Client: What surface does this nanobody cover?

Consultant: It covers a helix, neighbouring strands and loops on an N-acetyltransferase domain-containing protein from candidate division MSBL1, where hydrophobic side chains lie among charged ones.

Client: Here is the target: MANFDPSYVNEIIEIEEEVFQDPWPGSLLRRIGKRNPKGFKVAISENRILGYAVGRVETKNGTSLGHLMDLAVDMEYRRRGVGSALLKEIGDYFEKKEAEGAWLEMRKGHQKARKFYQQNGYEKFDVKEGYYSDGTNAVIMSKELDI

And the starting binder: DVQLVESGGGLVQAGGSLRVSCAASGRIPSNGFSGWFRQAPGKEREFVAAIDRLDGDTYYADSVKGRFTISRDSAKNTVYLQMNSLKPEDTAVYYCAASIFYSEGFEDLDDDDLYWGQGTQVTVSS

This is the structural model for those sequences.
Amino acid sequence: MANFDPSYVNEIIEIEEEVFQDPWPGSLLRRIGKRNPKGFKVAISENRILGYAVGRVETKNGTSLGHLMDLAVDMEYRRRGVGSALLKEIGDYFEKKEAEGAWLEMRKGHQKARKFYQQNGYEKFDVKEGYYSDGTNAVIMSKELDI
Amino acid sequence: DVQLVESGGGLVQAGGSLRVSCAASGRIPSNGFSGWFRQAPGKEREFVAAIDRLDGDTYYADSVKGRFTISRDSAKNTVYLQMNSLKPEDTAVYYCAASIFYSEGFEDLDDDDLYWGQGTQVTVSS
């Protein structure tokens, strides 16, 4: 595991574009990596990027929460525990920053992702209707953290 | 990659109304603010209005409260500013901005944490 480095960005963009139907633009990934490198965790093996997770601790009305903004695993390296390792690494980062909990949004109906997050201690918290540009709802999932 | 494009600016008489819009071409993080700043010639850029992209909370500068309304259409990824009861002192270039991170102080965010539009001229004649 490593924090973001600019030398990773092109491989990260390739994974983002392969994994997501509606990927973040490359310029956004570069900006996030520059401005939030410690919250940008990268799984690396043999000079290859296997996946990454992006998270940031955000404070609203005195409450600090870790927002898991993005998580992706290269399609060739799925089912090898890379996703769970990334999720643990970003969760440890949130706890180090004294976040009281963590949350994420995901597309309603994405059963594999929902099961993955549930197995890692996340629970459904809310639904945001019409959240995505195609009208799909978002499920908001959350987890309490030990700080 | 991400572009913010404003439209709807123009010339209007005092007391009139105008609606400006800002469309984003590309995905930005769900949690954060989108909003408007303005700059008149020879003056510093000033905050006008902001909307929280996640929960829809709105915020306004004192000079525009009760006259301007910000709203967002998440499906179109577009932010609107409805400007009513316009005054000559509202004359400015209006800039759309969108944050890449959440922060409680949208008007105090670093320029590096914001996407900016090109601006649209609003002119209010007396």

Consultant: Numbering is sequential along each chain, not by antibody convention. All structures and outcomes here are computed predictions, not laboratory measurements. Each round changes the best design so far, the template.

Client: Round one changes binder Leu54 to Gly, Phe101 to Tyr, Tyr102 to Trp and Tyr115 to His. What do the originals touch?

Consultant: Leu54 meets target Trp103; Phe101, target Ile32, Arg35, Asn36, Arg56 and Met69; Tyr102, target Arg56, Glu58 and Lys60; and Tyr115, target Leu28 and Arg31. Predicted binding is far weaker. No reliable pose emerges, and no single change can be blamed.

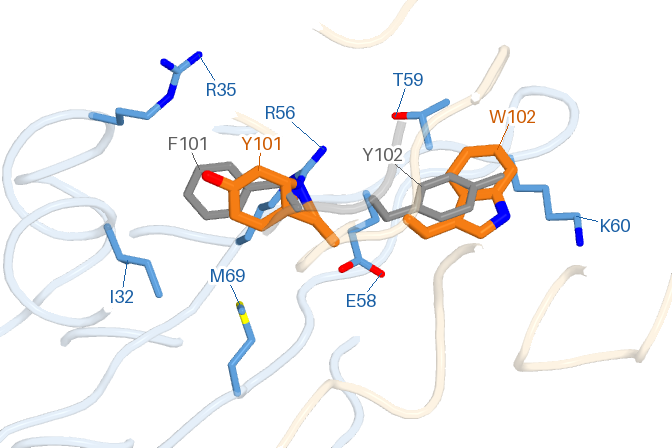
Binder Phe101 to Tyr and Tyr102 to Trp, old side chains gray and new orange, with target residues including Ile32 and Glu58 in blue. Throughout, dashed lines are the polar contacts of just the one model drawn; the discussion ignores those that don't recur across predictions.

Client: What about binder Leu114 to Tyr, in CDR3?

Consultant: Leu114 hydrogen-bonds through its backbone to target Arg31. The predicted effect is neutral, so the template stays. Tyrosine keeps that bond, which probably needs no particular side chain.

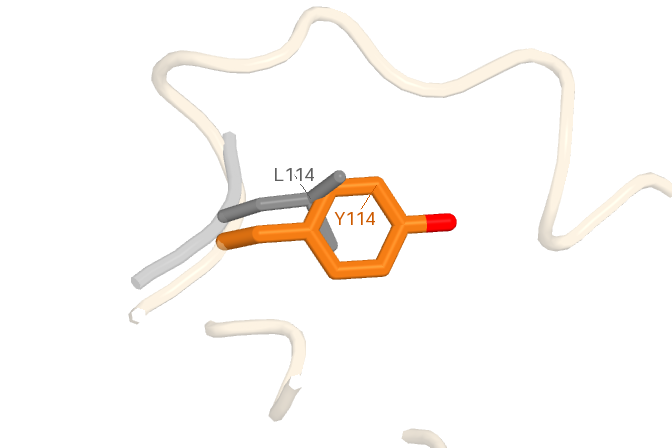
Binder Leu114 to Tyr, with no target residue close enough to draw.

Client: And binder Arg27 to Leu, Phe101 to Gln, Asp110 to Tyr and Tyr115 to Trp?

Consultant: Arg27 touches target Asp22 and Trp24, Asp110 grazes target Arg35, and both aromatics lie against the helix. The predicted effect is strongly negative, with no dependable pose to explain it.

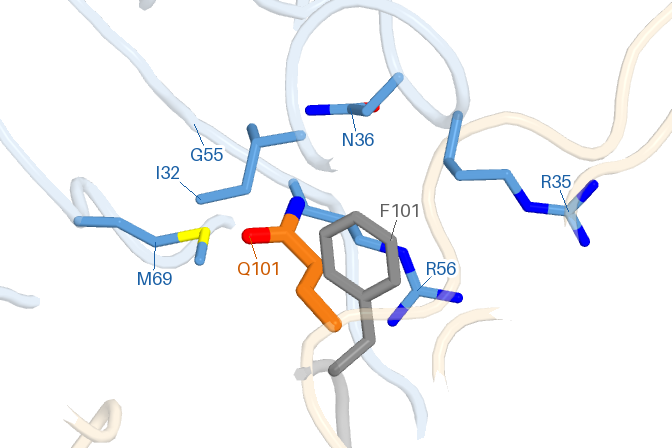
Binder Phe101 to Gln, overlaid on the template's pose, with target Ile32, Arg35 and Met69.

Client: What does binder Tyr115 to Trp do alone?

Consultant: The tyrosine rests against target Leu28 and Arg31. Predicted binding becomes far weaker, and the binder cannot be confidently placed. The larger ring may not fit against this helix.

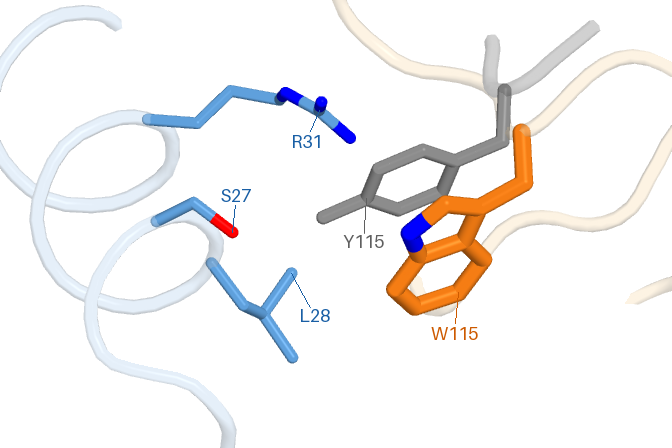
Binder Tyr115 to Trp, with target Ser27, Leu28 and Arg31.

Client: How about binder Asp52 to Gln, in CDR2?

Consultant: Asp52 forms a salt bridge with target Lys60. Predicted binding is stronger, and Gln52 enters the template. It has no consistent contact itself, but binder Pro29 gains target Trp24, and binder Ser74 bonds to target Tyr131's backbone. Although binder Ser30 loses that tyrosine, the interface may settle better overall.

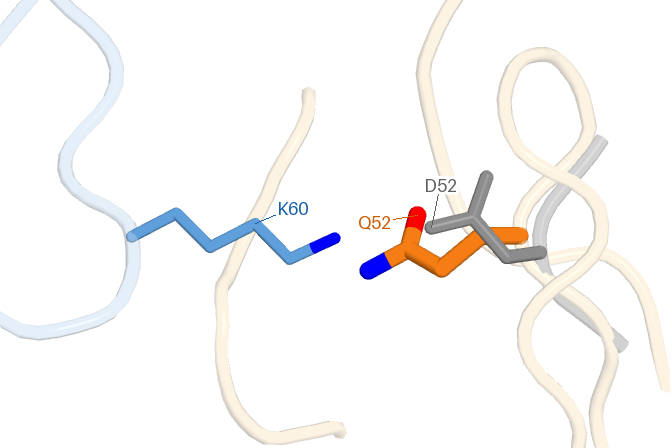
Binder Asp52 to Gln, with target Lys60.

Client: And binder Asp111 to Asn?

Consultant: Asp111 only brushes target Arg31. Predicted binding is essentially unchanged, so aspartate stays. Asparagine is equally peripheral, suggesting this charge matters little.

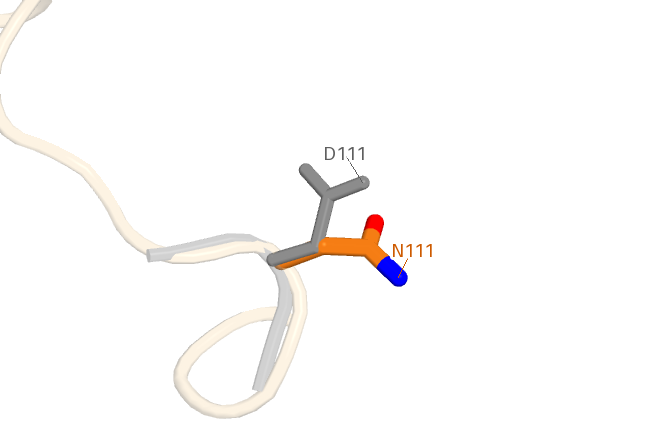
Binder Asp111 to Asn, with no target residue near enough to show.

Client: Round seven changes binder Ile28 to Leu, in CDR1.

Consultant: Ile28 lightly touches target Trp24 and Leu28. The predicted effect is positive, and leucine is carried forward. Its own contacts remain marginal, but binder Ser30, Tyr102 and Asp112 gain packing against target Tyr131, Lys60 and Arg35, respectively, while binder Asp55 loses its bridge to that lysine. Different branching may reposition the loop.

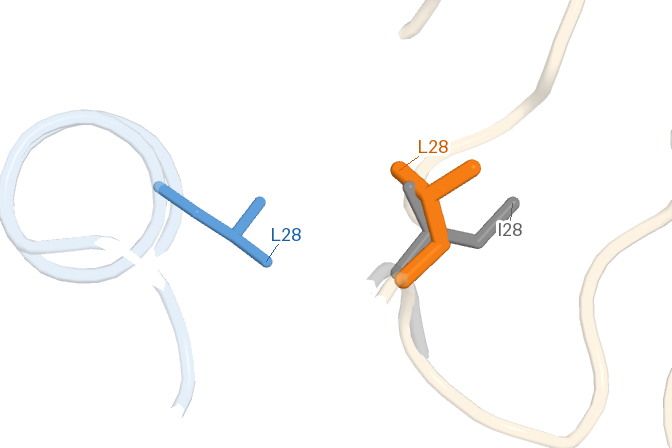
Binder Ile28 to Leu, with the target's own Leu28.

Client: What of binder Phe101 to Asn, Tyr102 to Gly, Asp112 to Glu and Asp113 to Ile?

Consultant: The rings span the target's helix and strands, and both aspartates pair with target Arg35. Predicted binding is weaker, so the template stands. Glu112 pairs with target Arg56, but Asn101 hardly touches anything, and Gly102 and Ile113 offer only backbone bonds. Lost aromatic packing and Arg35 salt bridges could both contribute.

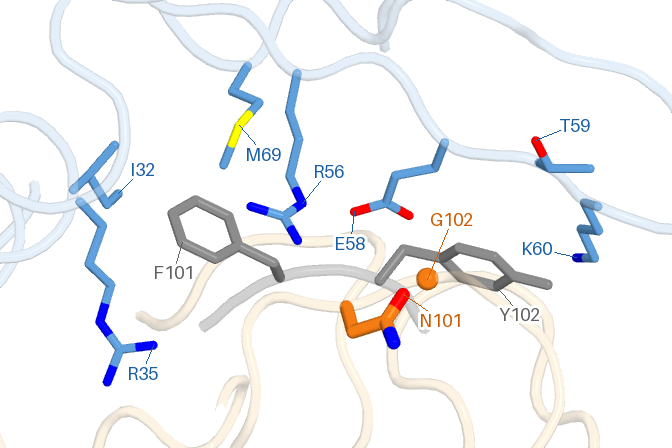
Binder Phe101 to Asn and Tyr102 to Gly, with target Ile32, Arg56 and Glu58.

Client: Next come binder Arg27 to Tyr, Ser30 to His, Phe101 to Pro and Glu104 to Ser.

Consultant: Arg27 here contacts target Glu16, Asp22 and Trp24; Ser30, target Glu105 and Tyr131; Phe101, the patch around target Ile32; and Glu104, target Thr59 through Asn61. The predicted effect is large and negative. Without a trustworthy pose, the cause stays open.

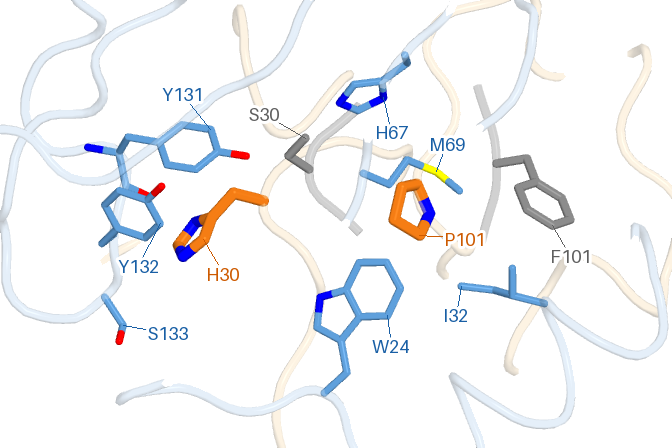
Binder Phe101 to Pro and Ser30 to His, with target Ile32, Met69 and Tyr131.

Client: And binder Asp112 to Pro?

Consultant: Asp112 bridges to target Arg35, and its backbone bonds to target Arg31. Predicted binding holds about level, and the template is unchanged. Proline makes no lasting contact, but binder Asp113 gains packing against that same Arg35, perhaps compensating.

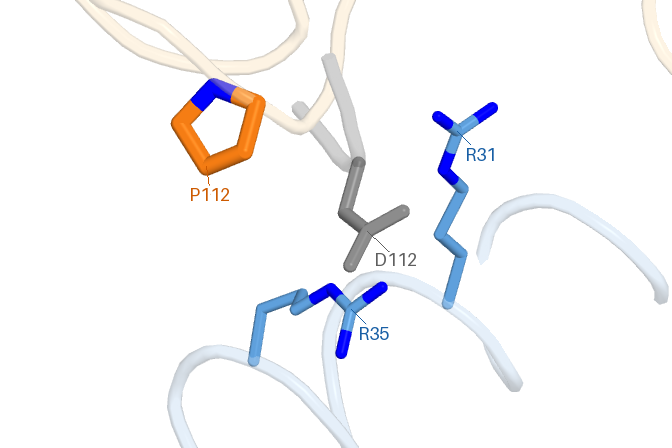
Binder Asp112 to Pro, with target Arg31 and Arg35.

Client: How does binder Leu114 to Tyr fare on this template?

Consultant: Leucine still offers its backbone to target Arg31. Again the predicted effect is neutral, and the change is set aside. The bond persists, while binder Asp112 loses target Arg35, another hint that this pairing is dispensable.

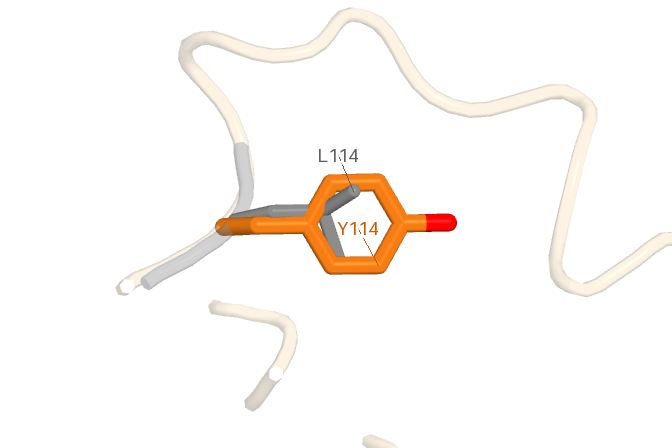
Binder Leu114 to Tyr, with no target residue within drawing range.

Client: What about binder Leu28 to Ile, Ser30 to Pro, Ile100 to Pro and Asp112 to Glu?

Consultant: Binder Leu28 skims the surface, Ser30 hydrogen-bonds to target Glu105, Ile100 covers target Leu28, Arg31 and Ile32, and Asp112 holds target Arg31 and Arg35. Predicted binding is much weaker. Pro30 adds packing but loses the hydrogen bond, Pro100 retains only target Leu28, and Glu112 scarcely makes contact. The prolines may distort the loops, though undoing round seven could also matter.

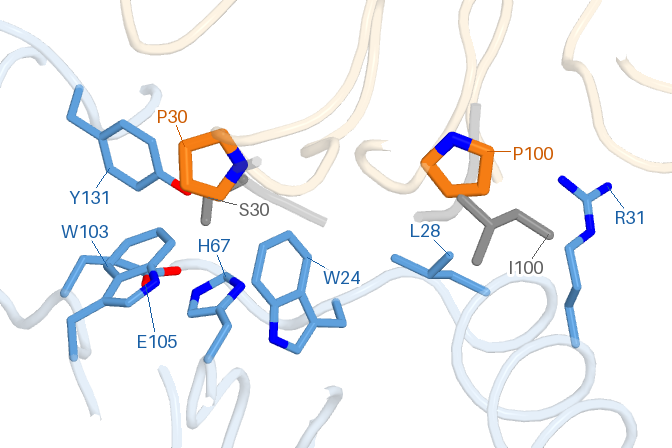
Binder Ser30 to Pro and Ile100 to Pro, with target Leu28, Trp103 and Glu105.

Client: And binder Tyr115 to Phe?

Consultant: Tyr115 lies against target Leu28 and Arg31. The predicted effect is negligible, so tyrosine remains. Phenylalanine keeps both contacts; considering the tryptophan result, ring size seems to matter more than the hydroxyl.

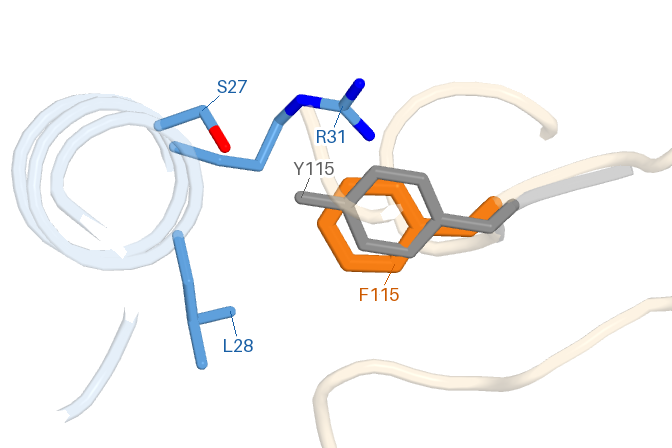
Binder Tyr115 to Phe, with target Ser27, Leu28 and Arg31.

Client: Round fourteen changes binder Ser30 to Asp, Leu109 to Ser, Asp112 to Pro and Leu114 to Tyr.

Consultant: Ser30 meets target Glu105 and Tyr131, and Leu109 has no stable partner. The other two bond to target Arg31, with Asp112 also holding target Arg35. Predicted binding is stronger, and all four join the template. Asp30 hydrogen-bonds to target Tyr131, despite sitting near the like charge of target Glu105. Ser109 stays free, while Pro112 and Tyr114 keep the backbone bonds. The new hydrogen bond may help, but no variant isolates it.

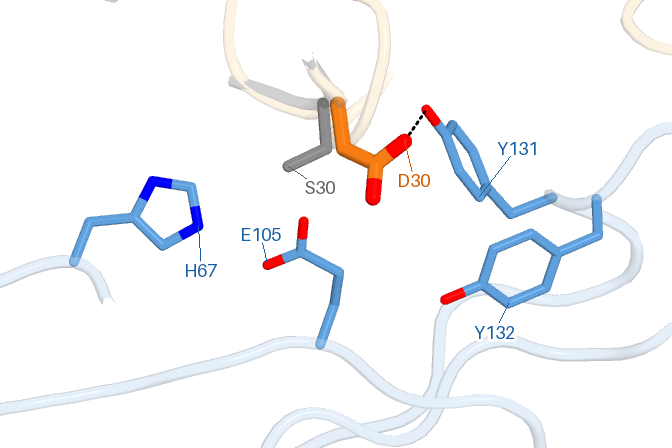
Binder Ser30 to Asp, with target His67, Glu105, Tyr131 and Tyr132.

Client: What about binder Asp55 to Glu?

Consultant: Asp55 now pairs with target Lys128. Predicted binding is about the same, so aspartate stays. Glutamate preserves the salt bridge; the flexible lysine presumably accommodates either length.

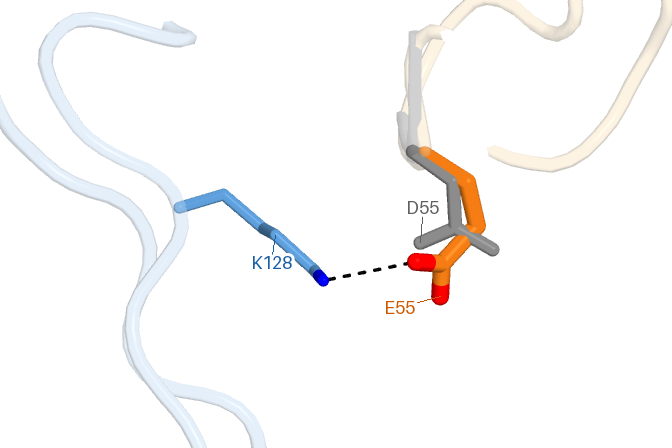
Binder Asp55 to Glu, with target Lys128.

Client: And binder Arg27 to Leu alone?

Consultant: Arg27 hydrogen-bonds to target Asp22's backbone and lies against target Trp24. The predicted effect is sharply negative, leaving no credible pose. Leucine's side chain can neither donate that bond nor present a positive charge to the ring, which may explain it.

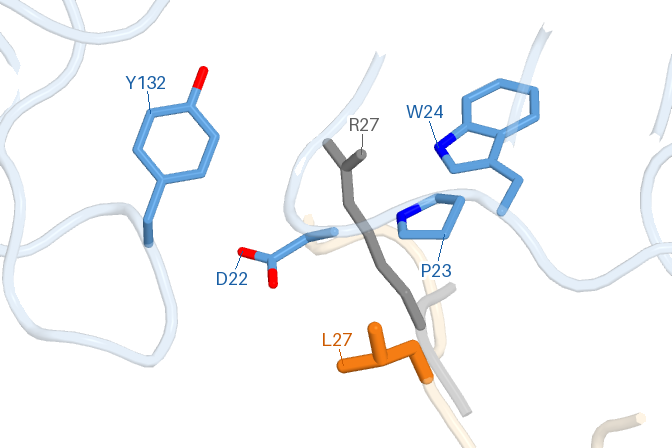
Binder Arg27 to Leu, with target Asp22, Pro23, Trp24 and Tyr132.

Client: Which design is best overall?

Consultant: The template from round fourteen, with far stronger predicted binding than the start. It carries Leu28, Asp30, Gln52, Ser109, Pro112 and Tyr114: DVQLVESGGGLVQAGGSLRVSCAASGRLPDNGFSGWFRQAPGKEREFVAAIQRLDGDTYYADSVKGRFTISRDSAKNTVYLQMNSLKPEDTAVYYCAASIFYSEGFEDSDDPDYYWGQGTQVTVSS

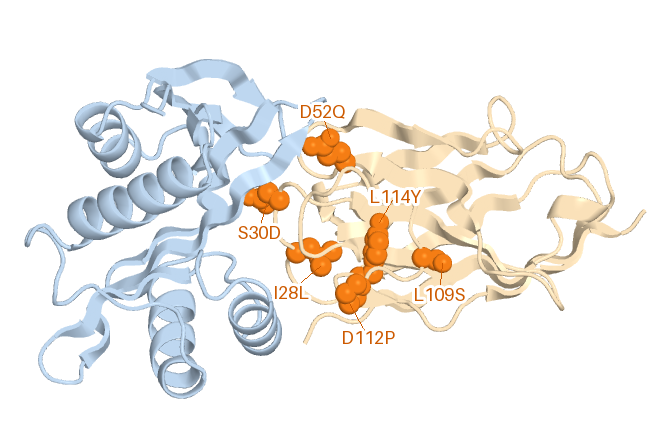
The final complex, target pale blue and binder pale orange, with changed side chains as orange spheres.

Client: So what does this target want?

Consultant: The predictions most clearly favor binder Arg27 against target Asp22 and Trp24, and Tyr or Phe at binder 115 against target Leu28 and Arg31. They disfavor leucine at the former and tryptophan at the latter.

They also appear to favor hydrophobic binder Ile100 and aromatic Phe101 and Tyr102 across the helix and strands, plus acidic Asp113 beside target Arg35. Replacing these looks risky, though the evidence comes only from combined changes. Either acid suits binder 55, while binder 111, 112 and 114 tolerate the single changes tried. Finally, the predictions favor binder Leu28 and Gln52, which seem to act by helping other residues meet the target.